User: My target is the Actinomyces UPF0102 protein HMPREF0045_00209: MAAKQSPQDLGKRGEAIASRYLADQGWIELEHNWRPHAQGLRGEIDLVAIEPRGAASASLVFVEVKTRSSTRYGWPAEAVTHAKLHQLRLLVAAWFREHPGSWPPPRVDVISLLIGDVAQLRHHRAVEQ

The starting design is an 83-residue minibinder: SIKELLASFSDEFSPVFIRIFEIIIRKVEEYGADGGPNSRRREYYLSVLREFAEALQEYERRNPGVSPEIREFLRRIQRVLEQ

How does it sit?

Expert: Its second helix lays Val16, Arg19, Ile20 and Ile23 across a patch around target Trp103, while Lys27 pairs with target Glu31. The first helix and following loop meet target Ile28 and the Pro52–Ala58 loop. From the third helix, Arg41 and Tyr44 reach target Glu29. All structures and outcomes here are predicted, not measured.

User: What does Glu4→Ala/Lys27→Val/Arg41→Gln do to the binder?

Expert: It scores far below the start, which remains the parent, meaning the best design so far. No reliable pose emerges. Removing the salt bridges to target Glu29 and Glu31 is a plausible cause.

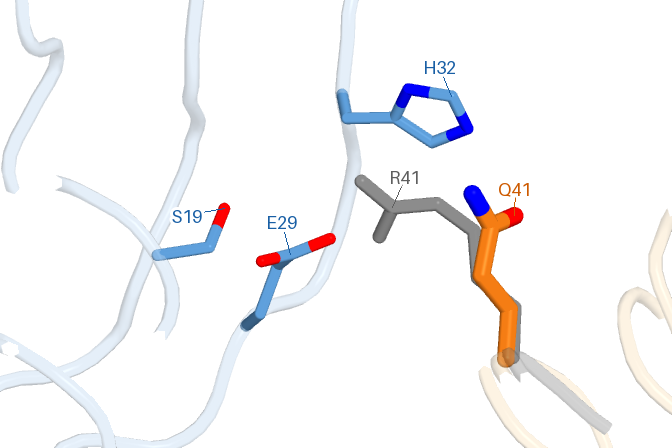
Arg41→Gln, overlaid on the parent's pose, with the old side chain gray, the new orange, and target Ser19, Glu29 and His32 blue. Each close-up shows one of several predicted models, with close polar atoms joined by dashes; the description keeps to bonds found in a majority of the models.

User: And Ala7→Ser/Ile23→His/Glu30→Lys?

Expert: The modelled interface improves, making this the parent. His23 keeps contact with target Leu30 and Trp103 and adds hydrogen bonds to Glu31 and the Leu30 backbone. A polar ring seems to suit this partly hydrophobic edge. Ser7 and Lys30 make no lasting contact, though the round isolates no substitution.

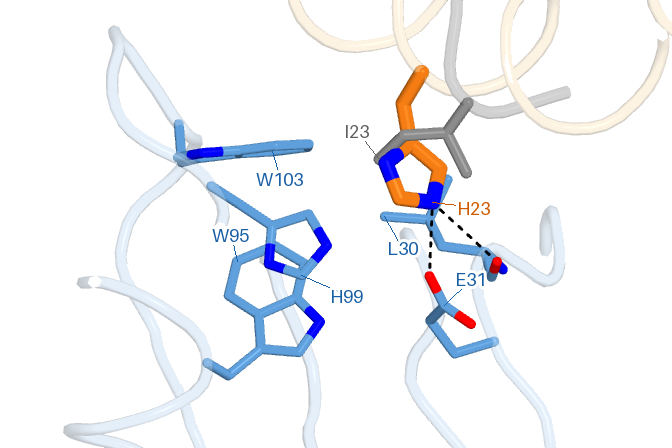
Ile23→His beside target Leu30, Glu31 and Trp103.

User: What about Ile2→Val/Ile20→Leu/Ile24→Tyr?

Expert: This is predicted to diminish binding sharply. Val2 still grazes target Ile28, and Leu20 trades target Pro104 for Leu30. Tyr24 bonds to the target's Glu29 backbone, but His23 loses its hydrogen bond to target Glu31, perhaps displaced by the added bulk.

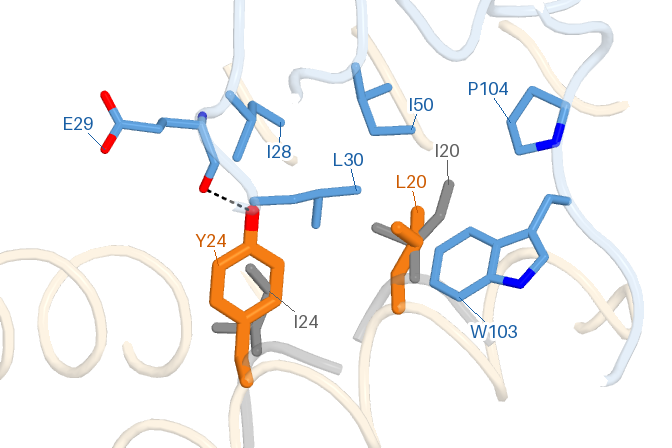
Ile20→Leu/Ile24→Tyr among target Ile28, Leu30, Ile50 and Trp103.

User: Leu5→His/Pro15→Phe/Ile20→Trp?

Expert: It scores far below the parent. Trp20 retains isoleucine's partners and reaches target Ala58, while Val16 loses target Ser102 and Trp103. The large indole may wedge the helix away from that loop.

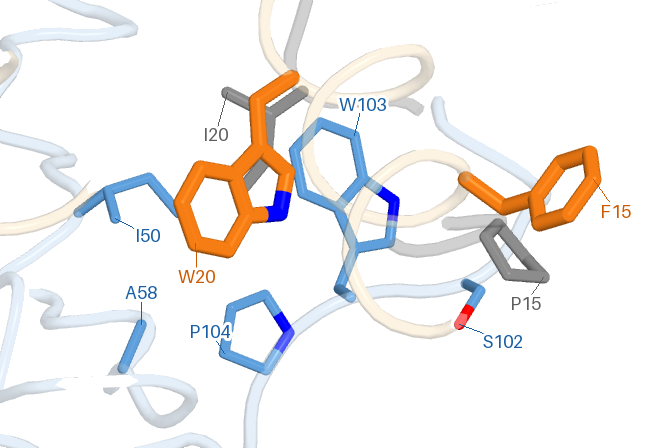
Ile20→Trp/Pro15→Phe near target Ile50, Ala58 and Trp103.

User: How does Ser1→Ala/Phe13→Met/His23→Asn fare?

Expert: The modelled interface deteriorates greatly. Asn23 loses both of histidine's hydrogen bonds and its contact with target Trp103, suggesting that polarity cannot replace the ring. Ala1 also loses the backbone hydrogen bond to target Gly26.

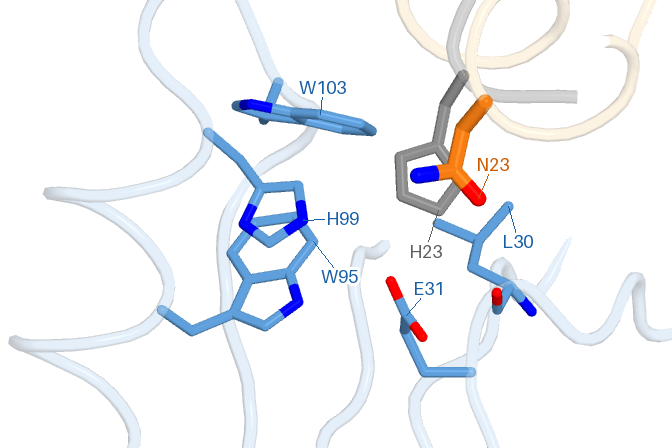
His23→Asn facing target Leu30, Glu31 and His99.

User: And Phe13→Asn/Ile20→Val/His23→Phe?

Expert: It scores about level with the parent, which stays. Val20 keeps the same partners. Phe23 gives up the hydrogen bonds but adds target Trp95 and His99, so broader aromatic packing may compensate.

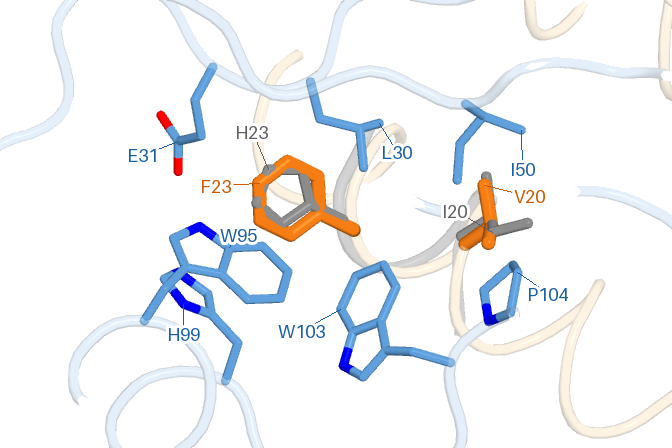
His23→Phe/Ile20→Val among target Ile50, Trp95, His99 and Trp103.

User: What of Glu4→Tyr/Ile24→His/Lys27→His?

Expert: Predicted binding diminishes steeply. Both histidines bond to the target backbone, but the salt bridge to target Glu31 disappears, and Val16 and Ile20 leave target Trp103. Mostly neutral histidine is probably a poor stand-in for lysine.

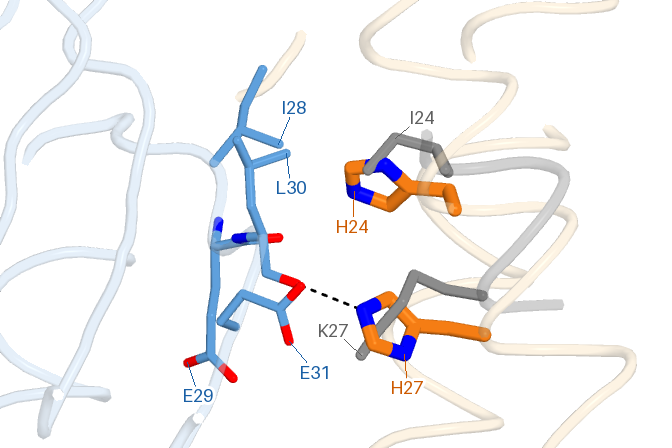
Ile24→His/Lys27→His along target Glu29, Leu30 and Glu31.

User: Glu4→Lys/Phe9→Ala/Tyr45→Glu?

Expert: This scores below the parent. Lys4 leaves target Pro52 and Arg53, possibly repelled by the arginine. Glu45 loses tyrosine's hydrogen bond to the target's Leu30 backbone and brings negative charge toward an acidic strand.

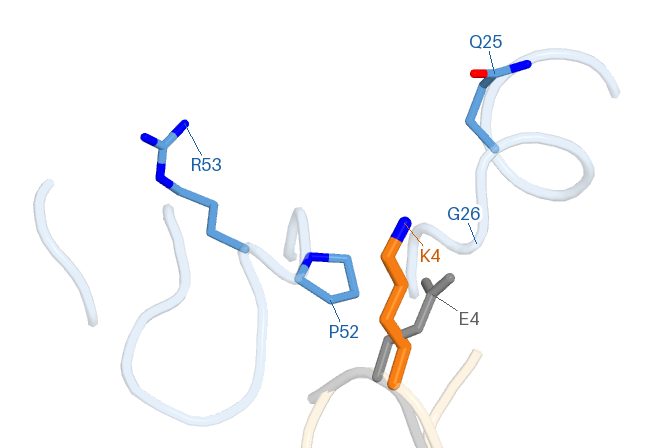
Glu4→Lys near target Pro52 and Arg53.

User: How about Pro15→Arg/Val16→Ile/Tyr44→Glu?

Expert: Predicted binding is essentially unchanged, and the parent stays. Ile16 still meets target Ser102 and Pro104. Glu44 loses the hydrogen bond to the target's Glu29 backbone, but Tyr45 picks one up, perhaps covering the loss.

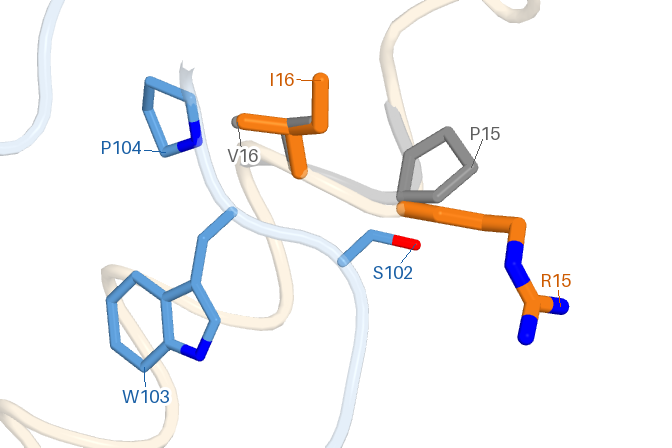
Val16→Ile/Pro15→Arg beside target Ser102, Trp103 and Pro104.

User: And Ile20→Val/His23→Asn/Tyr45→Lys?

Expert: The modelled interface deteriorates sharply. The pose shifts, with Asn23 leaving target Leu30 and Glu31 for the Ser102 backbone, and Lys45 pairing with target Glu31. Val20 keeps its partners and is tolerated in another variant, so suspicion falls on the other substitutions.

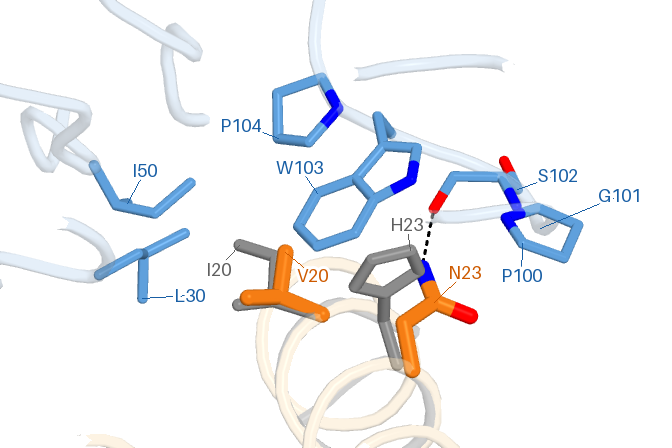
His23→Asn/Ile20→Val near target Ile50, Ser102 and Trp103, with the parent overlaid on the new pose.

User: Leu5→Tyr/Phe9→His/Arg19→His?

Expert: It is predicted to diminish binding. Tyr5 leaves target Pro52, and His19 leaves target Ser102. New hydrogen bonds, from His9 to the target backbone and His19 to target Trp103, apparently fail to compensate.

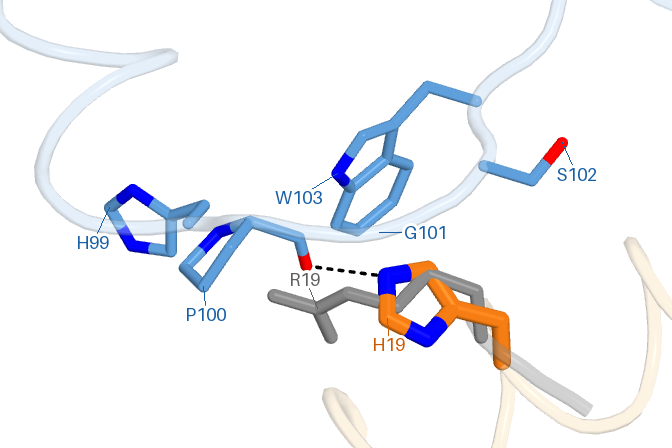
Arg19→His by target Pro100, Gly101 and Trp103.

User: What does Ser1→Glu/Arg19→Met/Arg41→Gln do?

Expert: It scores far below the parent. The three positions lose their respective hydrogen bonds to target Gly26, Pro100 and His32. Met19 still lies against the loop, but its side chain cannot donate a hydrogen bond.

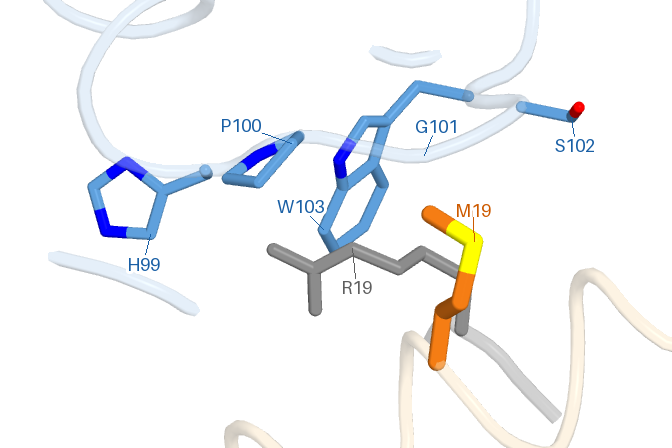
Arg19→Met alongside target Pro100, Ser102 and Trp103.

User: Pro15→Thr/Lys27→Ile/Arg41→Tyr?

Expert: Predicted binding diminishes greatly. Ile27 touches target Leu30 but cannot pair with Glu31, and Tyr41 only brushes target His32. Removing two positive charges beside an acidic strand probably hurts.

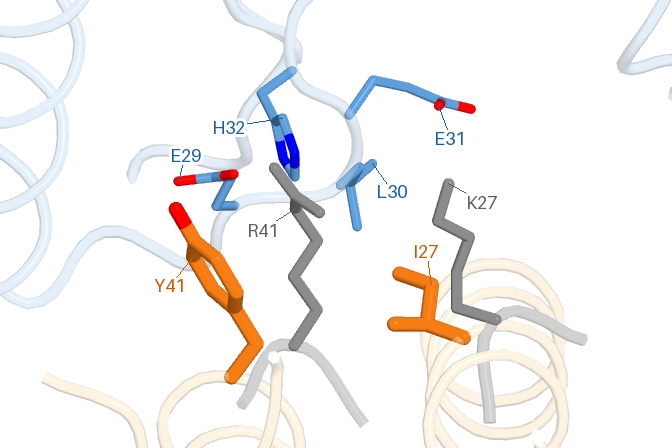
Arg41→Tyr/Lys27→Ile opposite target Glu29, Glu31 and His32.

User: And Glu4→Asp/Arg19→Gln/Tyr45→Leu?

Expert: The modelled interface deteriorates. Gln19 bonds to the target backbone at Pro100 and Ser102, but the shorter Asp4 loses target Arg53, and Leu45 lacks the hydroxyl for bonding to target Leu30. Any of the three could contribute.

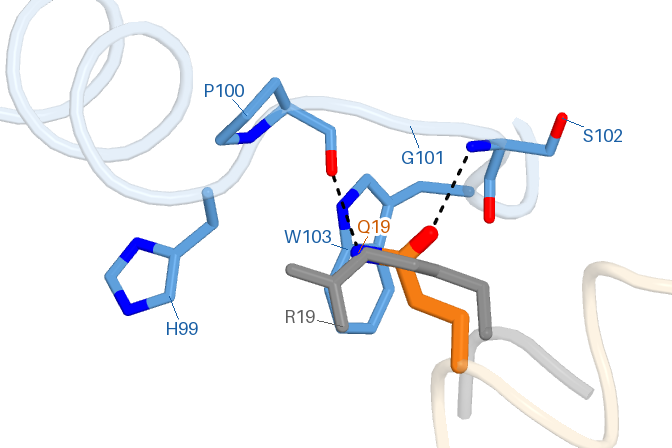
Arg19→Gln beside target Pro100, Ser102 and Trp103.

User: What about Ser10→Thr/Phe13→Asn/Val16→Pro?

Expert: It is predicted to boost binding and becomes the parent. Pro16 keeps valine's partners, while Thr10 and Asn13 make no lasting contact. Ser7 gains a hydrogen bond to the target's Gly54 backbone, and Ser8 meets target Ala55. Proline near the helix's start may help set the preceding loop, but the contacts single out no substitution.

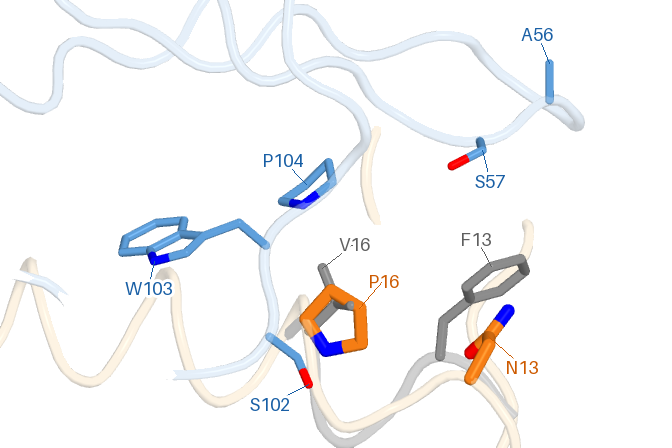
Val16→Pro/Phe13→Asn near target Ala56, Trp103 and Pro104.

User: Glu4→His/Lys27→Met/Tyr45→Leu?

Expert: This scores far below the new parent. His4 only skims target Pro52, Met27 loses the salt bridge to target Glu31, and Leu45 drops the bond to target Leu30. Methionine offers much of lysine's length, which suggests that the charge matters.

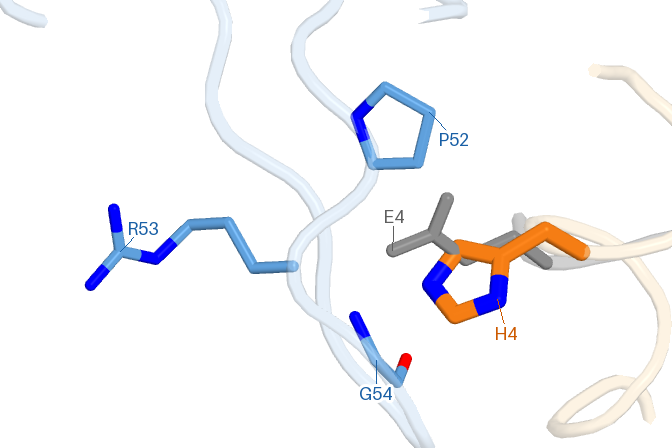
Glu4→His by target Pro52, Arg53 and Gly54.

User: How does Arg19→Trp/His23→Tyr/Tyr45→Met fare?

Expert: The modelled interface deteriorates severely. Tyr23 still bonds to target Glu31, but all three positions lose hydrogen bonds to the target backbone, at Pro100 or Leu30. Their packing apparently cannot make up the difference.

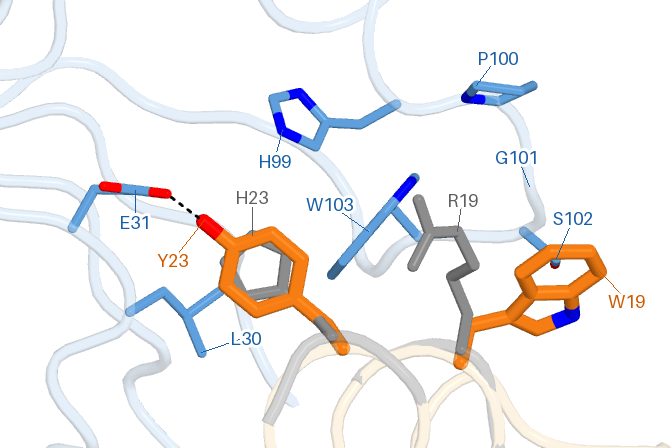
His23→Tyr/Arg19→Trp among target Leu30, Glu31, Pro100 and Trp103.

User: And Ser8→Gly/Ser39→Ala/Arg41→Lys?

Expert: It scores about level, so the parent stays. Lys41 loses target Glu29 and His32, while the first helix gains backbone hydrogen bonds to target Gly54 and Ala55. Flexible Gly8 may allow that trade.

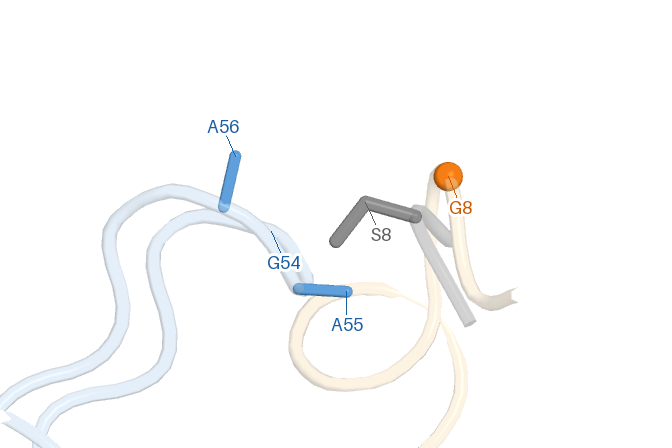
Ser8→Gly beside target Gly54, Ala55 and Ala56.

User: Which design comes out best?

Expert: The one carrying Ala7→Ser/Ile23→His/Glu30→Lys and Ser10→Thr/Phe13→Asn/Val16→Pro, which scores above the start and has a confidently predicted interface: SIKELLSSFTDENSPPFIRIFEHIIRKVEKYGADGGPNSRRREYYLSVLREFAEALQEYERRNPGVSPEIREFLRRIQRVLEQ

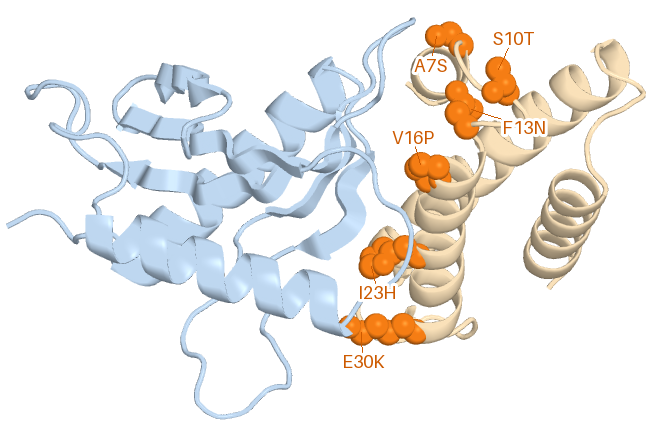
The final complex, with the target pale blue, the binder pale orange and side chains differing from the start as orange spheres.

User: What does this target want from a binder?

Expert: The predictions favor compact hydrophobic side chains at binder positions 16 and 20, against target Trp103 and Pro104. Position 23 suits a ring: histidine combines packing with hydrogen bonds, and phenylalanine appears tolerated.

Around that core, they favor positive Lys27 opposite target Glu31, hydrogen-bond donors Arg19 and Tyr45 at the target's Pro100 and Leu30 backbones, and Glu4 beside target Pro52. Every round replacing one of these four scores below its parent, far below for Lys27. Position 41 appears to prefer arginine or lysine, though contacts don't explain the tolerance of lysine directly, while Tyr44 seems replaceable.

Because substitutions come in groups, these preferences are inferences. The predictions argue against bulky rings at 20 or 24, asparagine at 23, and removing the positive charges facing the target's acidic strand.